Researcher: The target is a DUF4258 domain-containing protein, or possibly one domain of it, with this sequence: MAVLKKIHEFGKRNRIEFTHHARLRMYKRGISAEDIRECLLKGRIVESHPNDRPYPSYLLFLEDKYLYTVCAVAETKIYIITAYYP

The starting design is a nanobody: QVQLVESGGGLVQAGDSLRVSCAGSGFSIRWFTLGWFRQAPGKEREFVASISRDGSTNYADSVRGRFTISRDNAESMMYLQMNSLKPEDTAVYYCAAADVPEDTYDDPANYEYWGQGTQVTVSS

Here is the predicted structure of the unmutated complex.
């Protein structure tokens, strides 16, 4: 509950950082940064790992685009680890 | 941003067992398929074993029944237990990570993150 609200806020404020791996996969798969932001704003959490280190990590799904986004939620930003289509 | 470091290599006698480890850092390794590859001098890097996110494993025929791959996502570790070691197992062993398996698990080109390698030497 609280984490989804935090994810939405990071998406709204564009507090998003892409890992090098995520950028490569997004390029190969035709996924834009705006697609990722939309997934953060409208997607639902389908896997939760709140005890992951160094940061909690989550899998989000945006039905409109069939887009999965894997993210790590830090204190001041959200890191995009990877993204893919099913 | 994912960093992998192998450890546990060494010199052993044929028939011995050895366990090599791979420590992951940066971000959780749970999101990746993990693999072990090995490279002997003058040879191409070859597939040894892989373990998917759900725990499904695959092994090269040359090691099946002797080697066991495992992962501990909570501790950010992957392991390779090597039993009944043979001189032909002598190589530098590399751990590697790939995200969603869109391609084959045994092709090194599908892995983006690699460790530095750990030497395993099996003498007669």

How does it sit?

Modeller: All structures and binding outcomes here come from prediction, and none from an assay. Numbering runs sequentially along each chain, without an antibody scheme.

The binder's CDR1 lies against the target's strands and nearby loops. Its F27 rests on target T19, Y55, A72, Y79 and I81, while its W31 covers target E47, H49, S57, Y58, L59 and V70 and hydrogen-bonds to S57. Binder S28 and R30 engage target D52, and R53 in CDR2 pairs with target E47.

CDR3 meets a basic helical region. Binder D99 hydrogen-bonds to target H21 and T82 and pairs with R25, and binder E102 pairs with target R29. The binder's E112 and Y113 also lean on H21.

Researcher: What does V100F do in the binder's CDR3?

Modeller: It ranks about level with the starting design, which remains the template, meaning the best design so far. Valine and phenylalanine both lie against target Y84, and the larger ring finds no new partner.

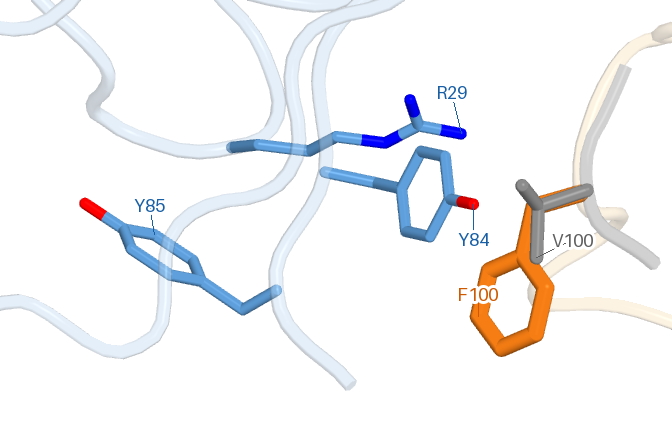
V100F beside target R29, Y84 and Y85, with the old side chain gray, the new one orange and target residues blue. Dashes in these pictures mark polar contacts in a single prediction; some don't hold up in repeat predictions, and the text doesn't count them.

Researcher: How about F27I in CDR1 with N110Y in CDR3?

Modeller: The pair ranks lower and is dropped. Isoleucine keeps only target I81 from the broad patch that phenylalanine covers, while binder position 110 just grazes target R25 either way. Binder Q1 gains a hydrogen bond to target E17, but CDR3 loses its contacts from V100 to Y84 and from E102 to R29. The missing ring is a plausible cause, though this trial cannot separate the mutations.

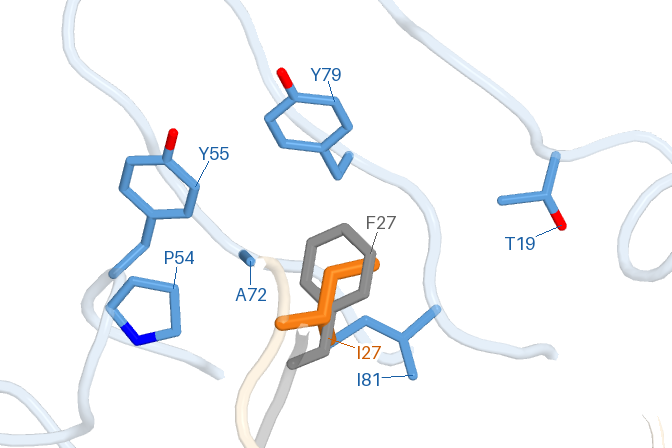
F27I among target T19, P54, Y55, A72, Y79 and I81.

Researcher: And F27V alone?

Modeller: That ranks lower too. Valine likewise reaches only target I81. Binder Y113 gains a hydrogen bond to the backbone of target H21, and binder V100 leaves Y84. Both branched replacements are hydrophobic, so the patch probably needs the reach and flat face of a ring as well.

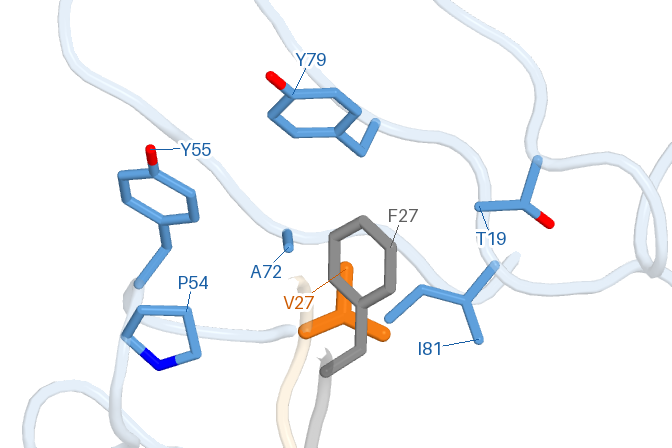
F27V with target T19, P54, Y55, A72, Y79 and I81.

Researcher: What happens with P101G and E112D, both in CDR3?

Modeller: Together they rank higher and become the template. Binder position 101 has no stable target contact before or after. D112 stays against target H21 and adds a salt bridge to R25. Binder E102 also settles against R25, while a salt bridge from framework E75 to target R53 disappears. The shorter acid may place its charge better, or glycine may let the loop adjust; neither can take the credit alone.

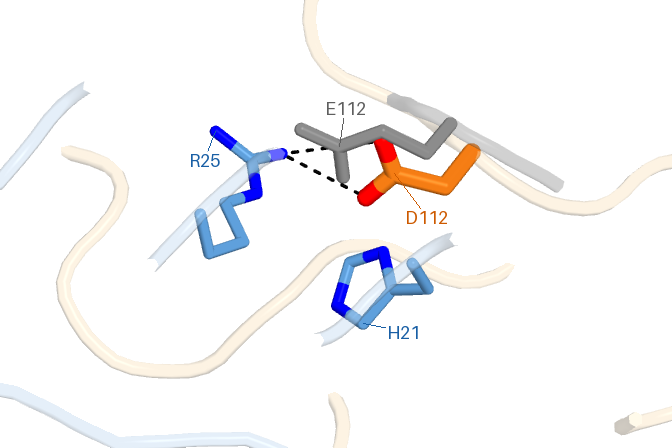
E112D next to target H21 and R25.

Researcher: On that template, what does V100P give?

Modeller: A design that ranks higher, so proline is carried forward. It keeps valine's contact with target Y84 and also touches T82, another strand residue. Proline restricts the backbone, which might steady the loop beside the new glycine.

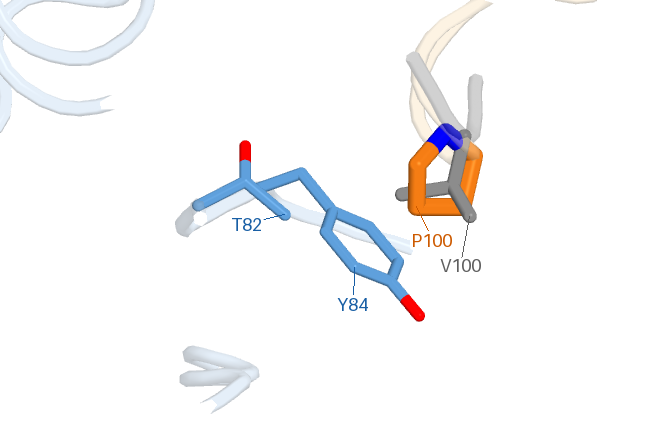
V100P against target T82 and Y84.

Researcher: How does R30T fare in CDR1?

Modeller: It ranks below the template. Arginine lies along target H49 and D52, hydrogen-bonding to the first and forming a salt bridge with the second. Threonine merely touches H49, and binder F27 picks up target P54. A short, neutral side chain apparently cannot replace a long, positive one near this acid.

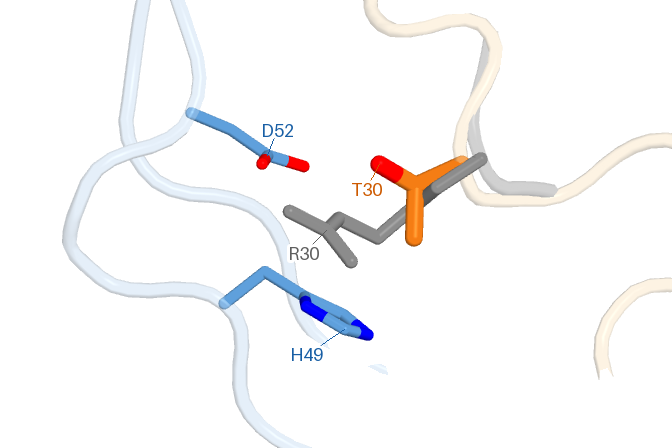
R30T near target H49 and D52.

Researcher: What about D103T in CDR3?

Modeller: The ranking is essentially unchanged, and the template keeps aspartate. Neither side chain holds a lasting contact with the target, which may be why removing this charge matters little.

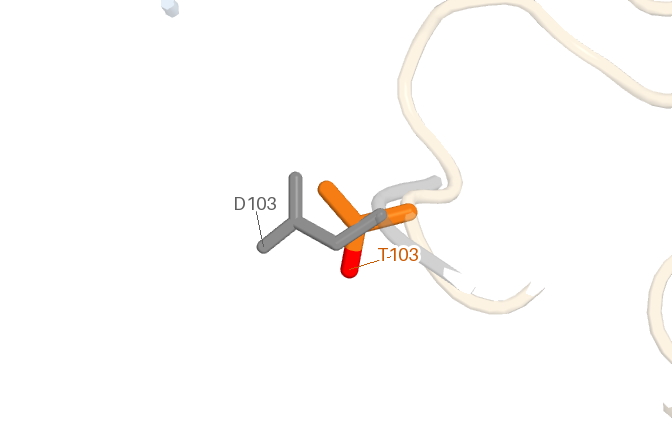
D103T, with no target residue close enough to draw.

Researcher: Where does G26P, in CDR1, land?

Modeller: Far lower than the template. Glycine brushes target P54, and proline brushes both P54 and target R53. Nearby, binder S28 loses its hydrogen bond and packing with target D52. Binder D99 gains a salt bridge to R25 but stops packing against H21. Proline may force a backbone shape that displaces CDR1.

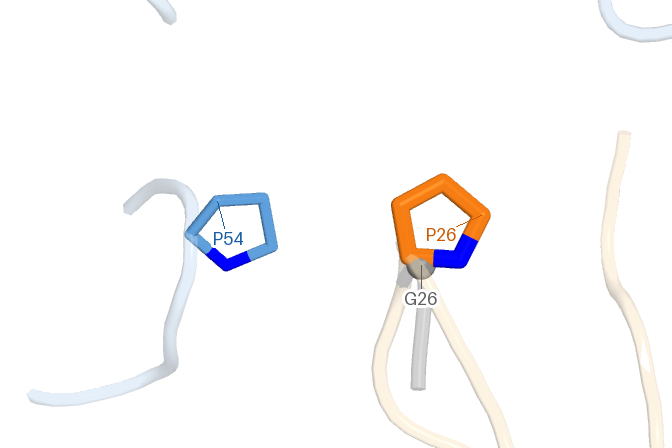
G26P beside target P54.

Researcher: And Y113S, at the end of CDR3?

Modeller: This mutation ranks much lower. The tyrosine ring rests on target H21, whereas serine makes no consistent target contact. That is the visible difference, though it does not establish why the drop is so large.

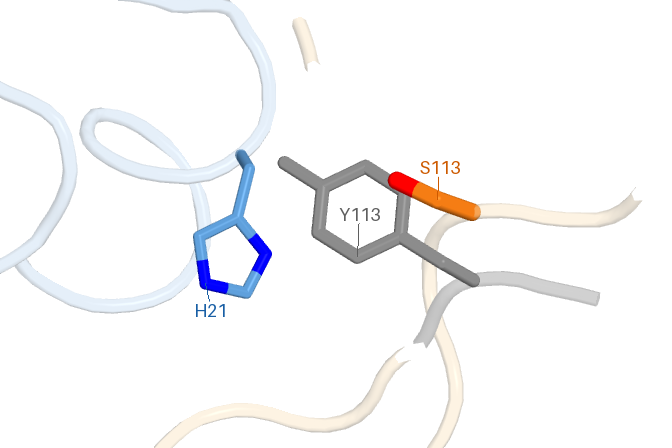
Y113S with target H21.

Researcher: What does G26A do?

Modeller: It ranks lower, though by less than proline does. Alanine skims target Y55 as well as P54, and the contacts offer little explanation. Since both replacements lose ground, the binder may need glycine's backbone freedom or its lack of bulk just before F27.

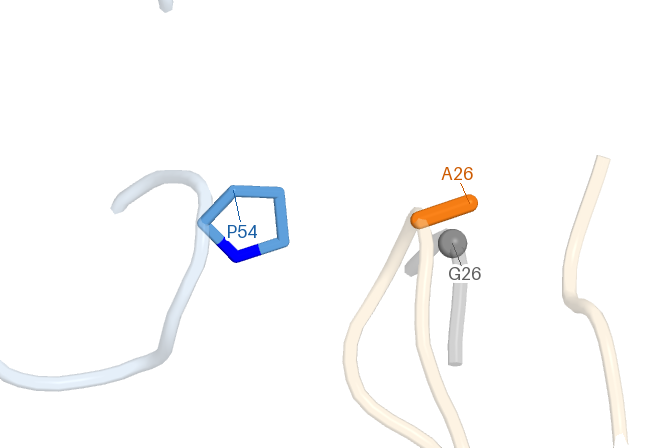
G26A near target P54.

Researcher: How does D99S compare, in CDR3?

Modeller: The template ranks higher and stays. By now binder D99 forms its salt bridge with target R29, while hydrogen-bonding to H21 and T82 and lying against R25. Serine still touches H21 and T82, but its only hydrogen bond is to R29. The backbones of binder P100 and N110 gain bonds to R29 and R25 respectively, and binder E102 stops packing on R25. These neutral bonds seem a poor substitute for a carboxylate among arginines.

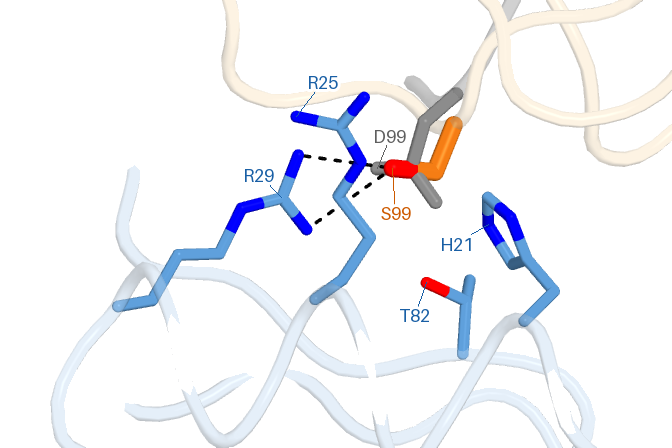
D99S among target H21, R25, R29 and T82.

Researcher: What comes of S28L with W31K in CDR1?

Modeller: They rank far lower, and the prediction cannot place the binder with confidence, so the new contacts are unknown. The mutations remove serine's hydrogen bond to target D52 and tryptophan's broad cover of the strands. Lysine is an unlikely match for hydrophobic target L59 and V70, but either mutation, or both, could be responsible.

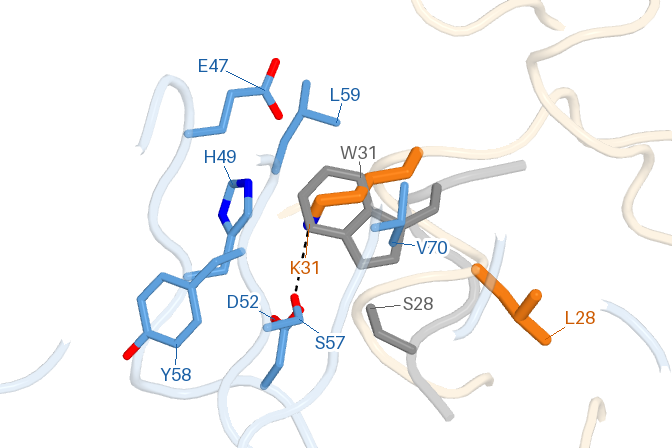
W31K and S28L with target E47, H49, D52, S57, Y58, L59 and V70.

Researcher: And R53Y in the binder's CDR2?

Modeller: A lower ranking leaves arginine in place. Tyrosine touches target E47 and hydrogen-bonds to it, but the salt bridge is gone. This acid appears to prefer a charged partner.

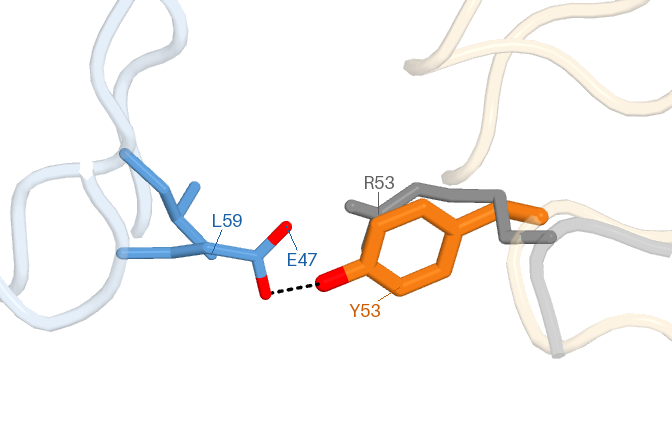
R53Y beside target E47 and L59.

Researcher: What is the result of A98L, near the start of CDR3?

Modeller: It ranks higher and joins the template. Neither alanine nor leucine has a persistent target contact. Elsewhere, the backbone of binder N110 gains a hydrogen bond to target R25, while binder E102 loses its packing on R25 and its salt bridge to R29. Leucine may support the loop from within the binder, but the contacts do not settle the cause.

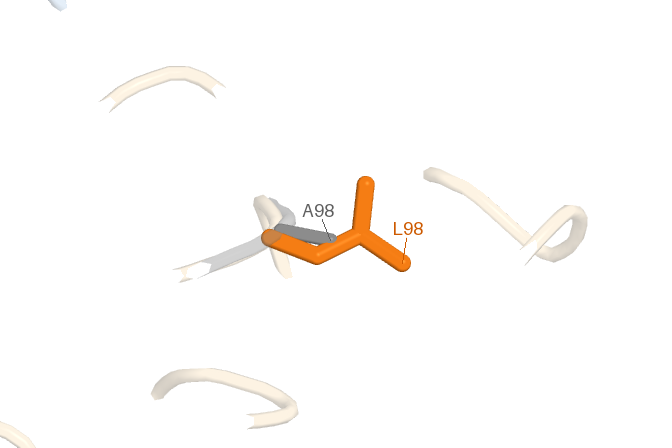
A98L, with no target residue near enough to show.

Researcher: With leucine in place, how does D99G do?

Modeller: It ranks lower. Glycine gives up all of aspartate's contacts with target H21, R25, R29 and T82. Binder E102 returns to R25 and R29, and the backbone of binder P100 bonds to R29, but that apparently fails to make up for the missing side chain.

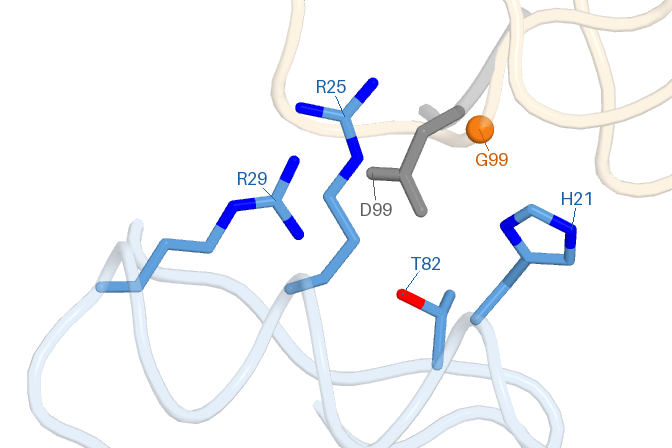
D99G with target H21, R25, R29 and T82.

Researcher: And P100I?

Modeller: It roughly ties with the template, so proline stays. Isoleucine keeps target Y84 and loses T82, while binder E102 regains its packing on R25 and its salt bridge to R29. Those changes may offset each other. In this template, neither proline's rigidity nor its contact with T82 looks essential.

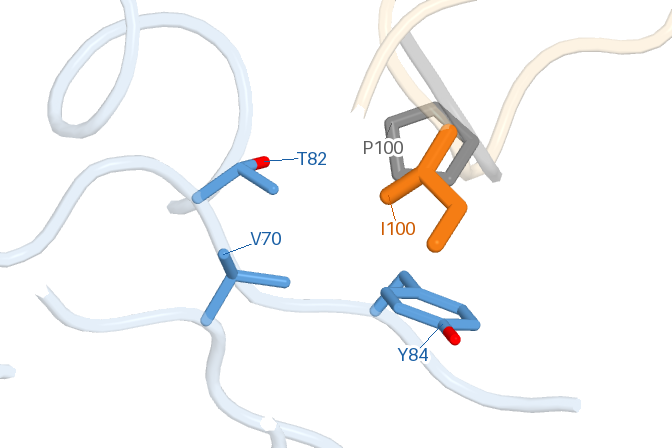
P100I near target V70, T82 and Y84.

Researcher: What does D99N do?

Modeller: It ranks far below the template. Asparagine touches target R25 and hydrogen-bonds to R29 and T82, but loses H21 and the salt bridge. The backbone of binder P100 gains a bond to R29, while that of binder N110 loses its bond to R25. Serine, glycine and the similarly shaped asparagine all lack aspartate's charge, which suggests that the charge matters. The contacts do not explain why asparagine falls so far.

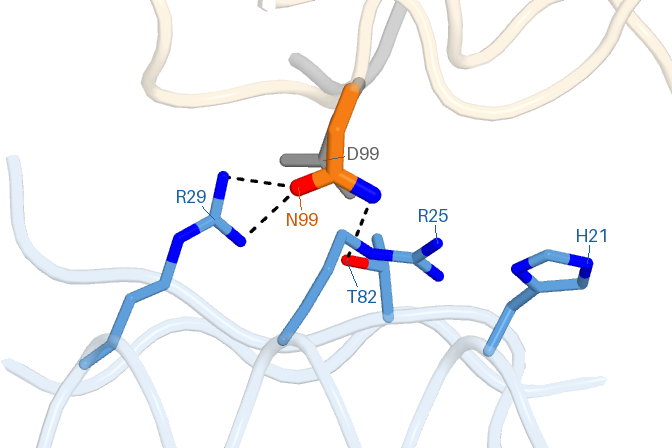
D99N among target H21, R25, R29 and T82.

Researcher: How about Y113N?

Modeller: It ranks about the same, and the template keeps tyrosine. Asparagine has no regular target contact, and binder D112 also stops packing against target H21. Serine loses the same ring yet ranks much lower, so the ring alone cannot explain both results. The templates differ by A98L, which leaves open whether the side chain or its setting makes the difference.

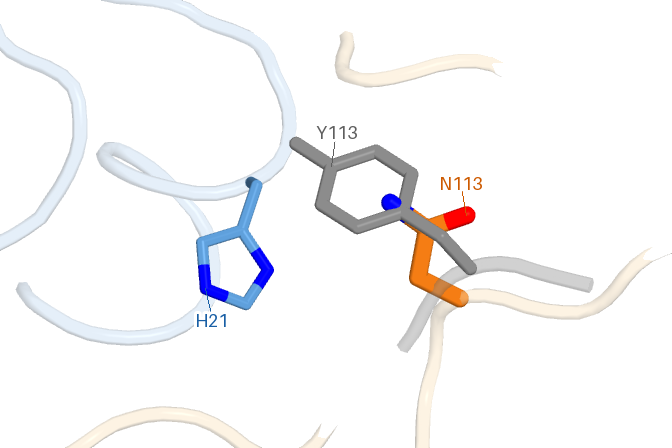
Y113N next to target H21.

Researcher: Which design is best overall?

Modeller: The one carrying A98L, V100P, P101G and E112D, all in CDR3. It ranks far higher than the start and has a confidently predicted interface, although real binding remains unknown. Its sequence is: QVQLVESGGGLVQAGDSLRVSCAGSGFSIRWFTLGWFRQAPGKEREFVASISRDGSTNYADSVRGRFTISRDNAESMMYLQMNSLKPEDTAVYYCAALDPGEDTYDDPANYDYWGQGTQVTVSS

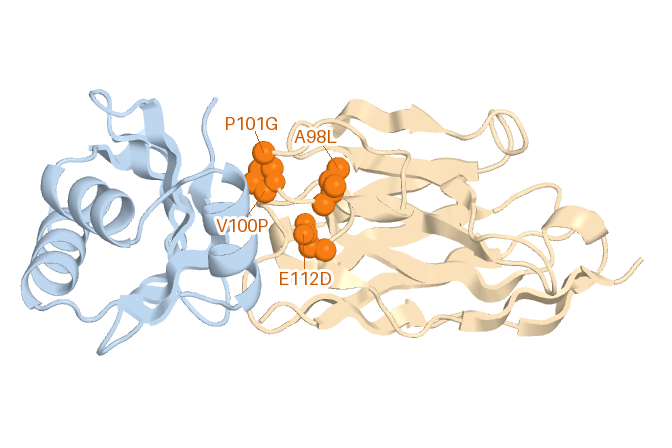
The final complex, with the target pale blue, the binder pale orange and the side chains that differ from the start as orange spheres.

Researcher: So what does this target want from a binder?

Modeller: The predictions favor aromatic cover of its strands, with complementary charges around it. Binder F27 supplies a ring for the patch around target Y55, Y79 and I81, preceded by glycine at 26. W31 spans the surface around target L59 and V70, and S28 bonds to target D52, though those two are only tested together. Binder R30 and R53 supply positive charges for target D52 and E47.

Toward the helical H21, R25 and R29, the predictions favor acids, most clearly aspartate at binder position 99, supported by E102 and D112. The benefit of D112 is seen only alongside G101. Leucine at 98 helps without steadily touching the target, and position 100 accepts several nonpolar side chains against target Y84, with proline ahead of valine and about level with isoleucine.

They argue against shrinking the binder's F27, replacing G26, combining S28L with W31K, or removing the charge from R30, R53 or D99. At binder position 113, asparagine is tolerated in one setting and serine is costly in another, so tyrosine is the cautious choice.